The target is a bacterial OmpH family outer membrane protein.

Target sequence: MTYPIQALMLGITLALMLGCSSGDSKPGAVTVPPETTASKLELANQAQKKADVAMADYTYARKAEYIALMKQELAVIQTELDRLEAKVDATTGAEKAAAKTQLAAVRTQWTAAQARLDEAEAANESTWNDLKQVFSTSYDALKTSFETTRQWISDTIEP

Starting minibinder: DLNEKYRPEPDDVEDFLKVQKSLMGKHRRQLAASSDGEERADLIRKLRNAEALIPMVLSVYAAQQ

Computed backbone of the complex, before any changes:
Amino acid sequence: MTYPIQALMLGITLALMLGCSSGDSKPGAVTVPPETTASKLELANQAQKKADVAMADYTYARKAEYIALMKQELAVIQTELDRLEAKVDATTGAEKAAAKTQLAAVRTQWTAAQARLDEAEAANESTWNDLKQVFSTSYDALKTSFETTRQWISDTIEP
Amino acid sequence: DLNEKYRPEPDDVEDFLKVQKSLMGKHRRQLAASSDGEERADLIRKLRNAEALIPMVLSVYAAQQ
């Protein structure tokens, strides 16, 4: 089930609920201020800030898993690019040259995505979200271009 | 290293454009003559594919200038 950000407090599924619940309700740690509208707003703001911090911590805590997954995804695309290039090299005709040009463009995007992944891998907690997003944008463009090129080669060059 | 080997040259991009435009012309003529819904959908998909690939290749080439 896809989890919306607002429901993240409730639904990083079971794990996030553990973190949020235990942090806010320590006995004797917090005396509730007088019940005014301003006091209720401040408590809500503090709860939101705690949720935002927990979200950032969880996202960074999964960095190694995300990096490993994306390295695998890039390796699969690289293997597929090598396979398609070999198939195109065995072909003749005007479509061969166009396919080689398309594959070269995809491989250029692959190299850029790999560089963005390396930068994201080197990220610390304060830079992770931004560098992950930069990589994610580059990867999405690469994946779209790769899939479109693979389909074009299938339609035009083979079978 | 290998990526330097695969950089498109201007003539390669021009040849790519000629091939894509020729194939799109063929698919457009086939679409105009087709009354089969599955064939028409497939031709539309191929035309959209080519339409997406042209700016992708051009933007990669421009970024390498």

All structures and binding outcomes here came from computational prediction, and none was measured.

## Mutant 1

The binder's glutamine 20 was changed to methionine and proline 55 to alanine. Gln20, in helix 2, had hydrogen-bonded to the target's Gln102 and Trp152 and rested against that tryptophan; Pro55, in helix 3, had no stable target contact. The predicted binding verdict was a large improvement, and this became the parent sequence, the basis for further mutation.

Met20 lost the hydrogen bonds but stayed against Trp152, and binder Leu53 gained contact with Gln102. Methionine may suit the aromatic surface, while removing proline may have steadied helix 3; their contributions could not be separated.

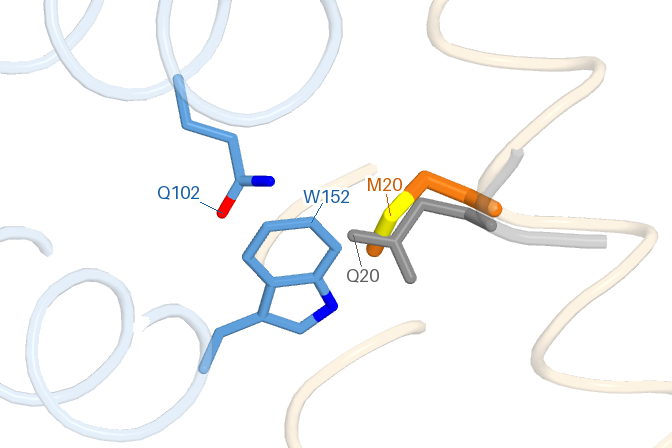
Glutamine 20 to methionine beside target Gln102 and Trp152, with the old side chain gray, the new one orange and target residues blue. These views use one predicted model apiece and draw its polar contacts as dashes; the text follows the consensus of the predictions, so the two can differ.

## Mutant 2

Asparagine 49, which lay against the target's Thr148 from helix 3, became leucine. Per the model, this probably lowered affinity sharply.

Leu49 additionally reached target Gln151 and Trp152, while binder Met56 lost target Gln109. The partly polar patch may prefer asparagine; extra contact alone was no advantage.

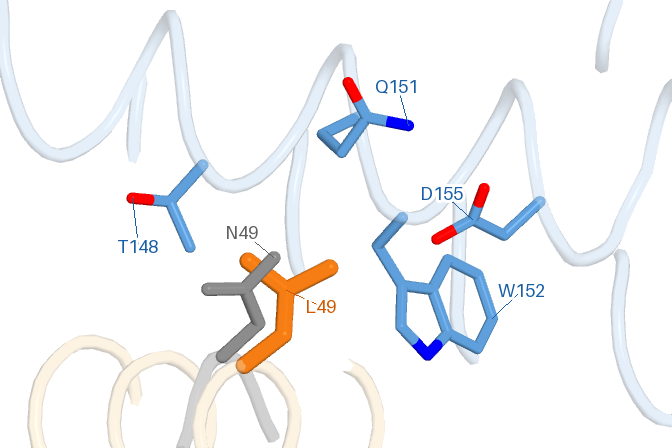
Asparagine 49 to leucine, with target Thr148, Gln151, Trp152 and Asp155.

## Mutant 3

Histidine 27 became tyrosine, aspartate 42 lysine, and arginine 48 lysine. None had held a lasting target contact. The mutant entered as a large predicted improvement and became the parent sequence.

Tyr27 only grazed target Thr156, and neither lysine engaged. Binder Val19 gained contact with target Ala94, and binder Arg45 with target Gln151. These small changes did not clearly explain the gain.

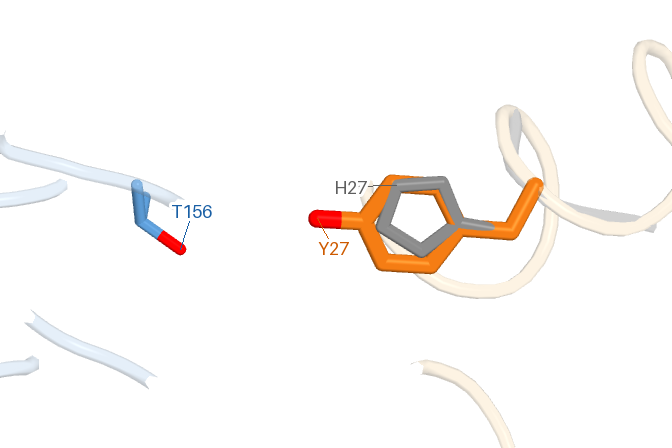
Histidine 27 to tyrosine, with target Thr156.

## Mutant 4

Tyrosine 6 became isoleucine and valine 60 tyrosine. Tyr6, in helix 1, had lain against target Ala104 and Arg107, and Val60, in helix 3, against Ala105, Thr108 and Gln109. Against the target, the pair made for a much worse predicted binder.

No reliable pose emerged. Tyrosine may have been too bulky for valine's place, but losing Tyr6 could also have mattered.

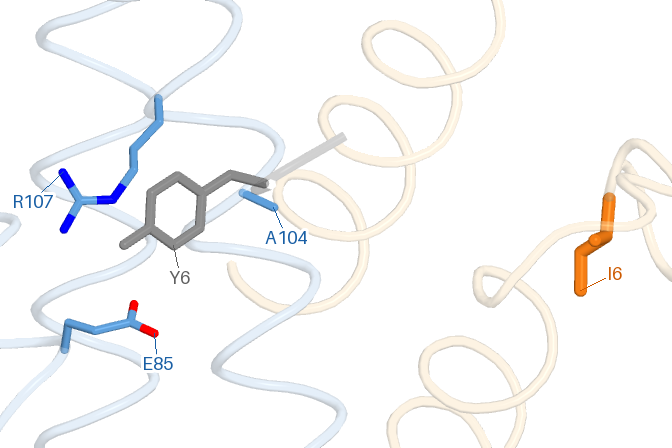
Tyrosine 6 to isoleucine, laid onto the parent's pose, with target Glu85, Ala104 and Arg107.

## Mutant 5

Aspartate 1 became glutamine and proline 8 tryptophan, both in loops without persistent target contact. In terms of predicted binding, this was a large step backward.

Neither new residue settled on the target, and the pose shifted. The bulky tryptophan might have disturbed its loop, though the contacts offered no explanation.

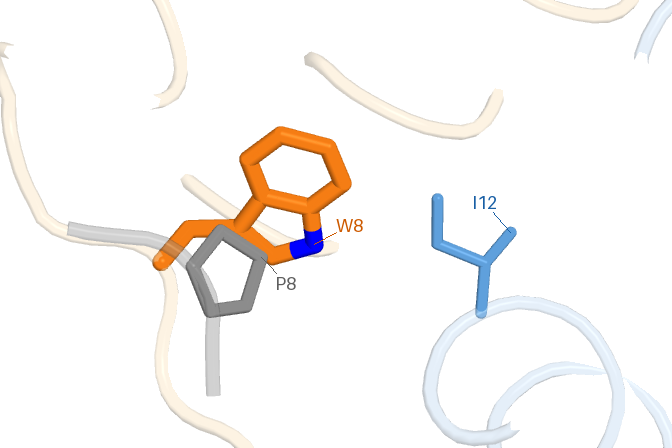
Proline 8 to tryptophan, with the parent laid onto the new pose and target Ile12 shown.

## Mutant 6

Phenylalanine 16, which sat in helix 2 against target Ala98, Thr101 and Gln102, became histidine. The computed verdict was much worse binding.

His16 kept the first two contacts and hydrogen-bonded to Gln102, while binder Val19 lost target Ala94. The hydrogen bond apparently could not compensate for a smaller, more polar ring.

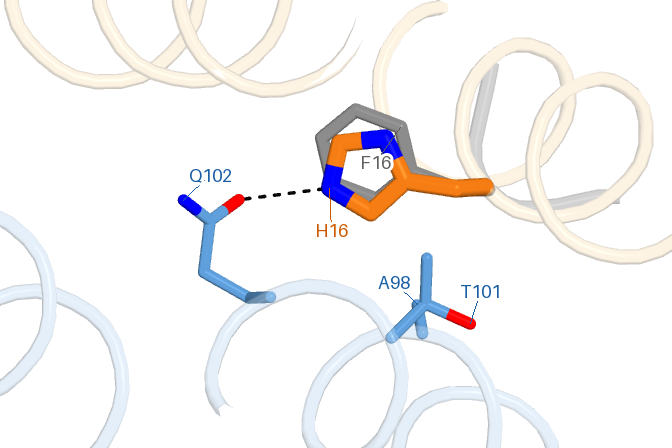
Phenylalanine 16 to histidine, with target Ala98, Thr101 and Gln102.

## Mutant 7

Tyrosine 6 became isoleucine, arginine 45 methionine, and glutamine 64 tryptophan. Tyr6 had touched target Ala104 and Arg107; from helix 3, Arg45 had touched Gln151 and formed a salt bridge with Asp155, and Gln64 had hydrogen-bonded to Thr108. The model suggested a steep fall in affinity.

Ile6 and Trp64 merely brushed Thr108, and Met45 had no stable partner. Any of the three losses could have contributed.

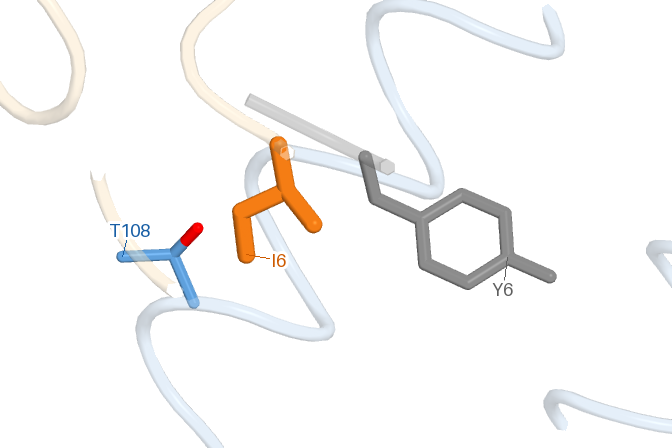
Tyrosine 6 to isoleucine, with the parent laid onto the new pose and target Thr108 shown.

## Mutant 8

Phenylalanine 16, the ring against target Ala98, Thr101 and Gln102, became leucine. This went down as a large predicted regression from the parent sequence.

Leu16 touched the same three residues. Together with the histidine result, this suggested that the site needed a broad nonpolar ring, with neither hydrophobicity nor aromaticity sufficient alone.

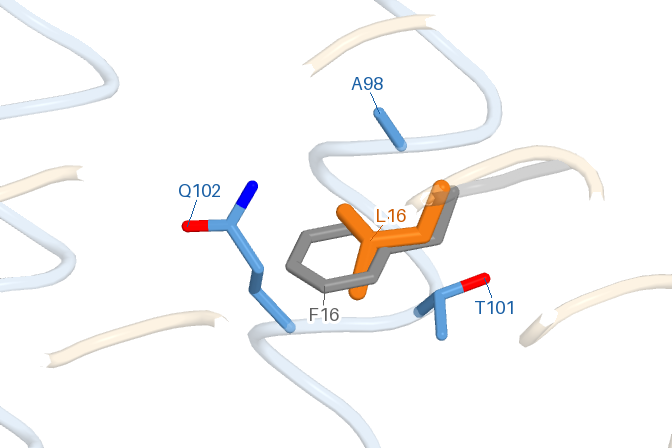
Phenylalanine 16 to leucine, with target Ala98, Thr101 and Gln102.

## Mutant 9

Arginine 45, the partner of target Gln151 and Asp155, became histidine. The change made for a worse binder in the prediction.

His45 held neither contact. Being shorter and mostly uncharged, it probably could not replace arginine's salt bridge.

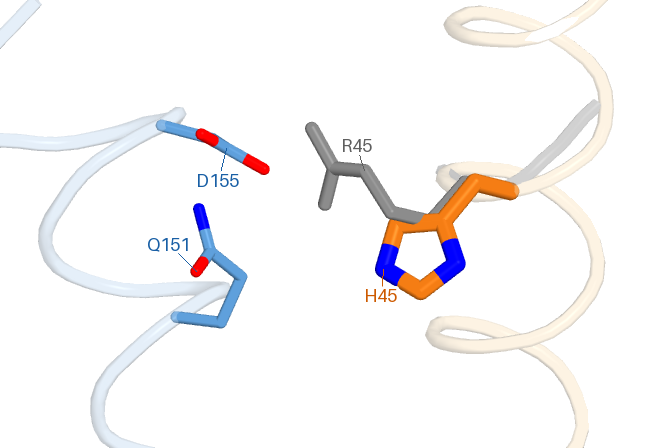
Arginine 45 to histidine, with target Gln151 and Asp155.

## Mutant 10

Tyrosine 6 became asparagine, asparagine 49 isoleucine, and alanine 50 methionine. Tyr6 had contacted target Ala104 and Arg107, Asn49 had contacted Thr148, and Ala50 had no regular partner. For predicted binding, this was a step backward.

Asn6 made a backbone hydrogen bond to target Thr108, Ile49 moved onto Trp152, and Met50 skimmed it. Binder Leu23 lost Trp152, and Lys46 lost target Asp155. Crowding around the tryptophan may have displaced useful contacts.

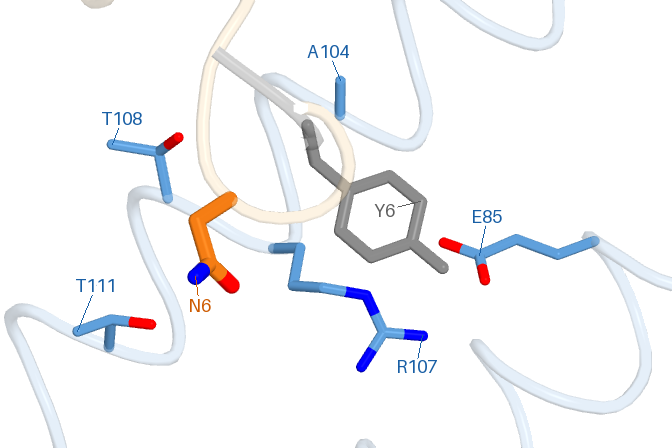
Tyrosine 6 to asparagine, with target Glu85, Ala104, Arg107, Thr108 and Thr111.

## Mutant 11

Tyrosine 6 became tryptophan, tyrosine 27 aspartate, and arginine 45 serine. On the target, Tyr6 had met Ala104 and Arg107, Tyr27 had grazed Thr156, and Arg45 had engaged Gln151 and Asp155. The modelled verdict was a large deterioration.

Trp6 retained only Ala104, and the other two lost contact. Removing positive charge and adding negative charge near Asp155 may have compounded the loss.

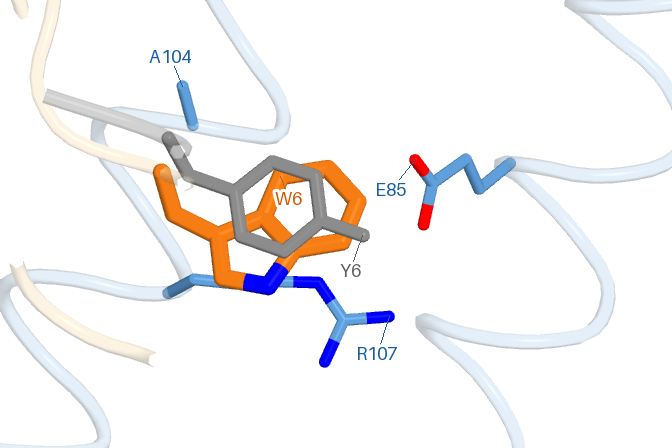
Tyrosine 6 to tryptophan, with target Glu85, Ala104 and Arg107.

## Mutant 12

Phenylalanine 16 became leucine and methionine 56 glutamine. Phe16 had covered target Ala98, Thr101 and Gln102, and Met56, in helix 3, Ala105, Gln109 and Ser145. According to the model, affinity probably dropped greatly.

In a different pose, Leu16 lost Ala98 and Gln56 lay against target Thr144 and Thr148. Leu16 had already been costly alone, so glutamine's share was uncertain.

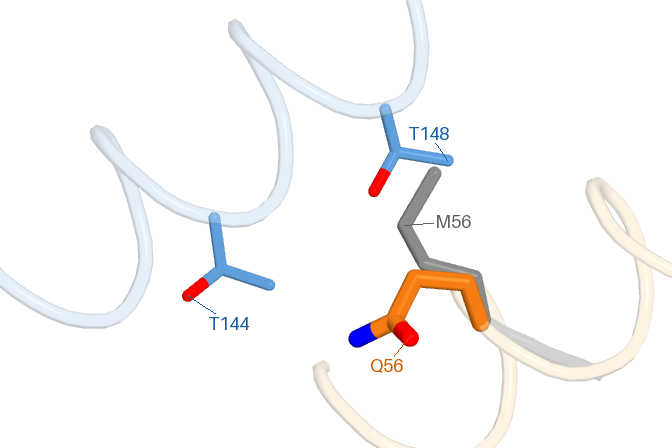
Methionine 56 to glutamine, with the parent laid onto the new pose and target Thr144 and Thr148 shown.

## Mutant 13

Asparagine 3 became arginine, valine 19 alanine, and leucine 23 methionine. Asn3 had brushed target Thr111; from helix 2, Val19 had touched Ala94 and Ala98, and Leu23 had touched Trp152. The result was a large computed regression.

Arg3 lost contact, Ala19 scarcely reached Ala98, and Met23 stayed on Trp152. Shrinking valine plausibly left a gap, though that mutation was not isolated.

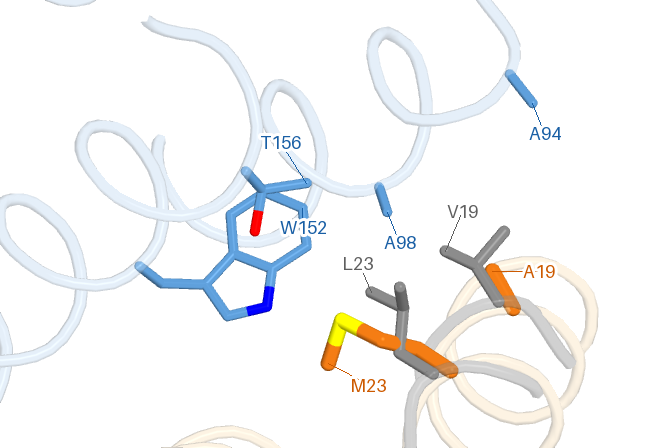
Leucine 23 to methionine and valine 19 to alanine, with target Ala94, Ala98, Trp152 and Thr156.

## Mutant 14

Phenylalanine 16 became serine, valine 19 lysine, and lysine 46 proline. Phe16 and Val19 had together covered target Ala94, Ala98, Thr101 and Gln102, while Lys46 had lain against Asp155. These mutations made for a far poorer predicted binder.

The model found no convincing pose. Two hydrophobic contacts had been replaced with polar groups, and proline may have disrupted helix 3.

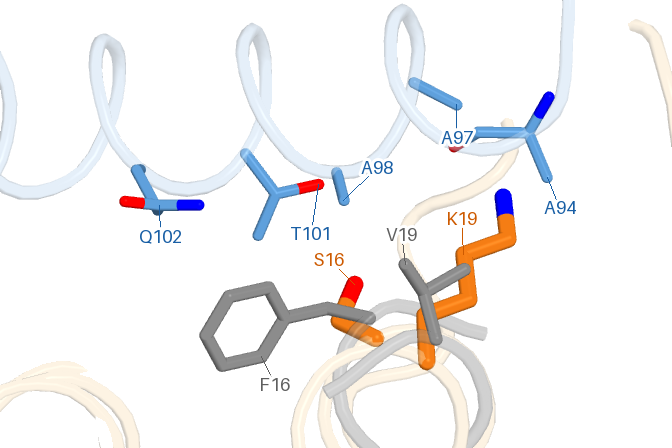
Phenylalanine 16 to serine and valine 19 to lysine, laid onto the parent's pose, with target Ala94, Ala97, Ala98, Thr101 and Gln102.

## Mutant 15

Proline 8, a loop residue without stable target contact, became leucine. In terms of predicted binding, this was an improvement, and it became the parent sequence.

Leu8 settled against target Ala104, probably covering its methyl group with a suitably sized hydrophobe. Binder Arg45 lost both Gln151 and its Asp155 salt bridge, so that bridge appeared dispensable here.

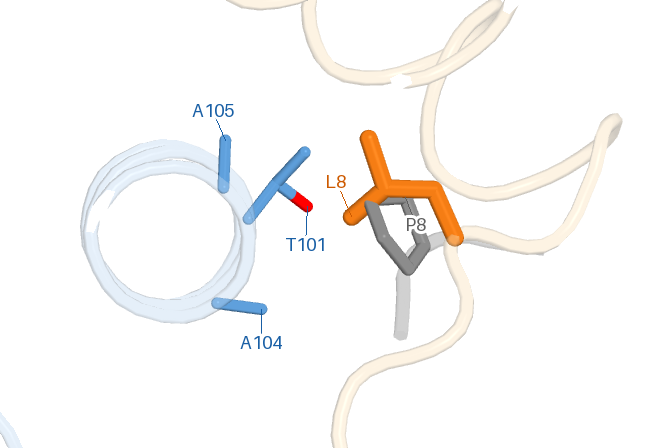
Proline 8 to leucine, with target Thr101, Ala104 and Ala105.

## Mutant 16

Leucine 23 became glycine and methionine 56 lysine. Leu23 had rested on target Trp152, and Met56 on Ala105, Gln109 and Ser145. The predicted verdict was far worse binding.

No dependable pose was obtained. Glycine removed a hydrophobic side chain and lysine put charge against an uncharged patch; either might have been responsible.

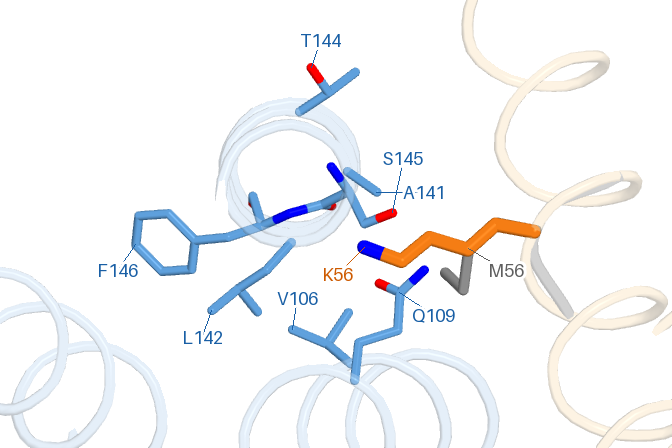
Methionine 56 to lysine, laid onto the parent's pose, with target Val106, Gln109, Ala141, Leu142, Thr144, Ser145 and Phe146.

## Mutant 17

Lysine 46, which lay against target Asp155 from helix 3, became tyrosine. Per the model, this probably left affinity about the same, and the parent sequence was kept.

Tyr46 still touched Asp155, and binder Arg45 recovered its salt bridge. Position 46 seemingly did not require a charge.

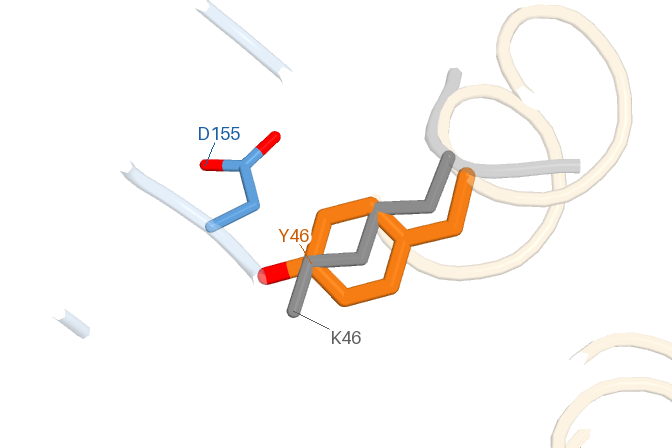
Lysine 46 to tyrosine, with target Asp155.

## Mutant 18

Leucine 53, in helix 3 against target Gln102, Thr148, Thr149 and Trp152, became isoleucine. The mutant registered essentially no predicted change and was not adopted.

Ile53 lost only Thr149, while binder Val19 and Met56 gained target Glu95 and Val106, respectively. A hydrophobe of equal size apparently served as well.

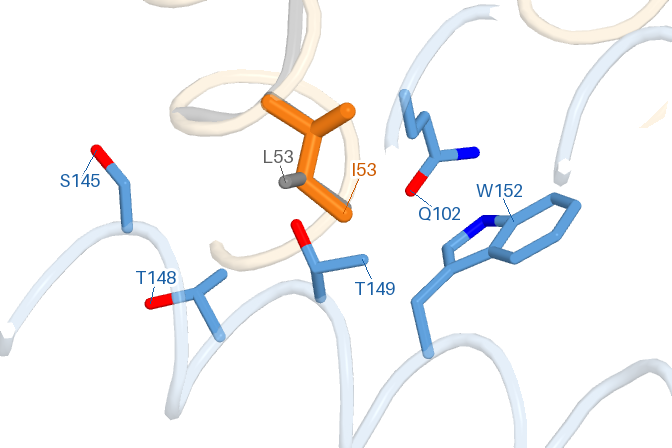
Leucine 53 to isoleucine, with target Gln102, Ser145, Thr148, Thr149 and Trp152.

## What the predictions favored

Mutant 15 was best overall, with a confidently modelled interface and far better predicted binding than the start. It carried Leu8, Met20, Tyr27, Lys42, Lys48 and Ala55.

Final sequence: DLNEKYRLEPDDVEDFLKVMKSLMGKYRRQLAASSDGEERAKLIRKLKNAEALIAMVLSVYAAQQ

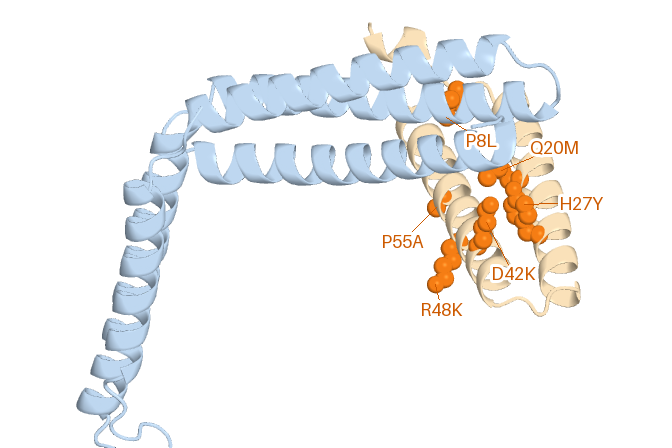
The final complex, with the target pale blue, the binder pale orange and side chains differing from the start as orange spheres.

The predictions favored hydrophobic coverage of the target's helices. The clearest preferences were binder Phe16 over target Ala98, Thr101 and Gln102, binder Leu8 on Ala104, and binder Asn49 beside Thr148. Target Trp152 was met by binder Met20, Leu23 and either leucine or isoleucine at 53. Binder Tyr6, Val19, Met56, Val60 and Gln64 also carried the interface and appeared worth keeping, although they were changed only in combinations. Near target Asp155, arginine was preferred to histidine at binder position 45, while 46 accepted lysine or tyrosine.

The predictions argued against smaller side chains at 16 and leucine at 49. More tentatively, they disfavored bulky aromatics at 8 and 60, polar or charged replacements at 19 and 56, and glycine or proline within the contacting helices.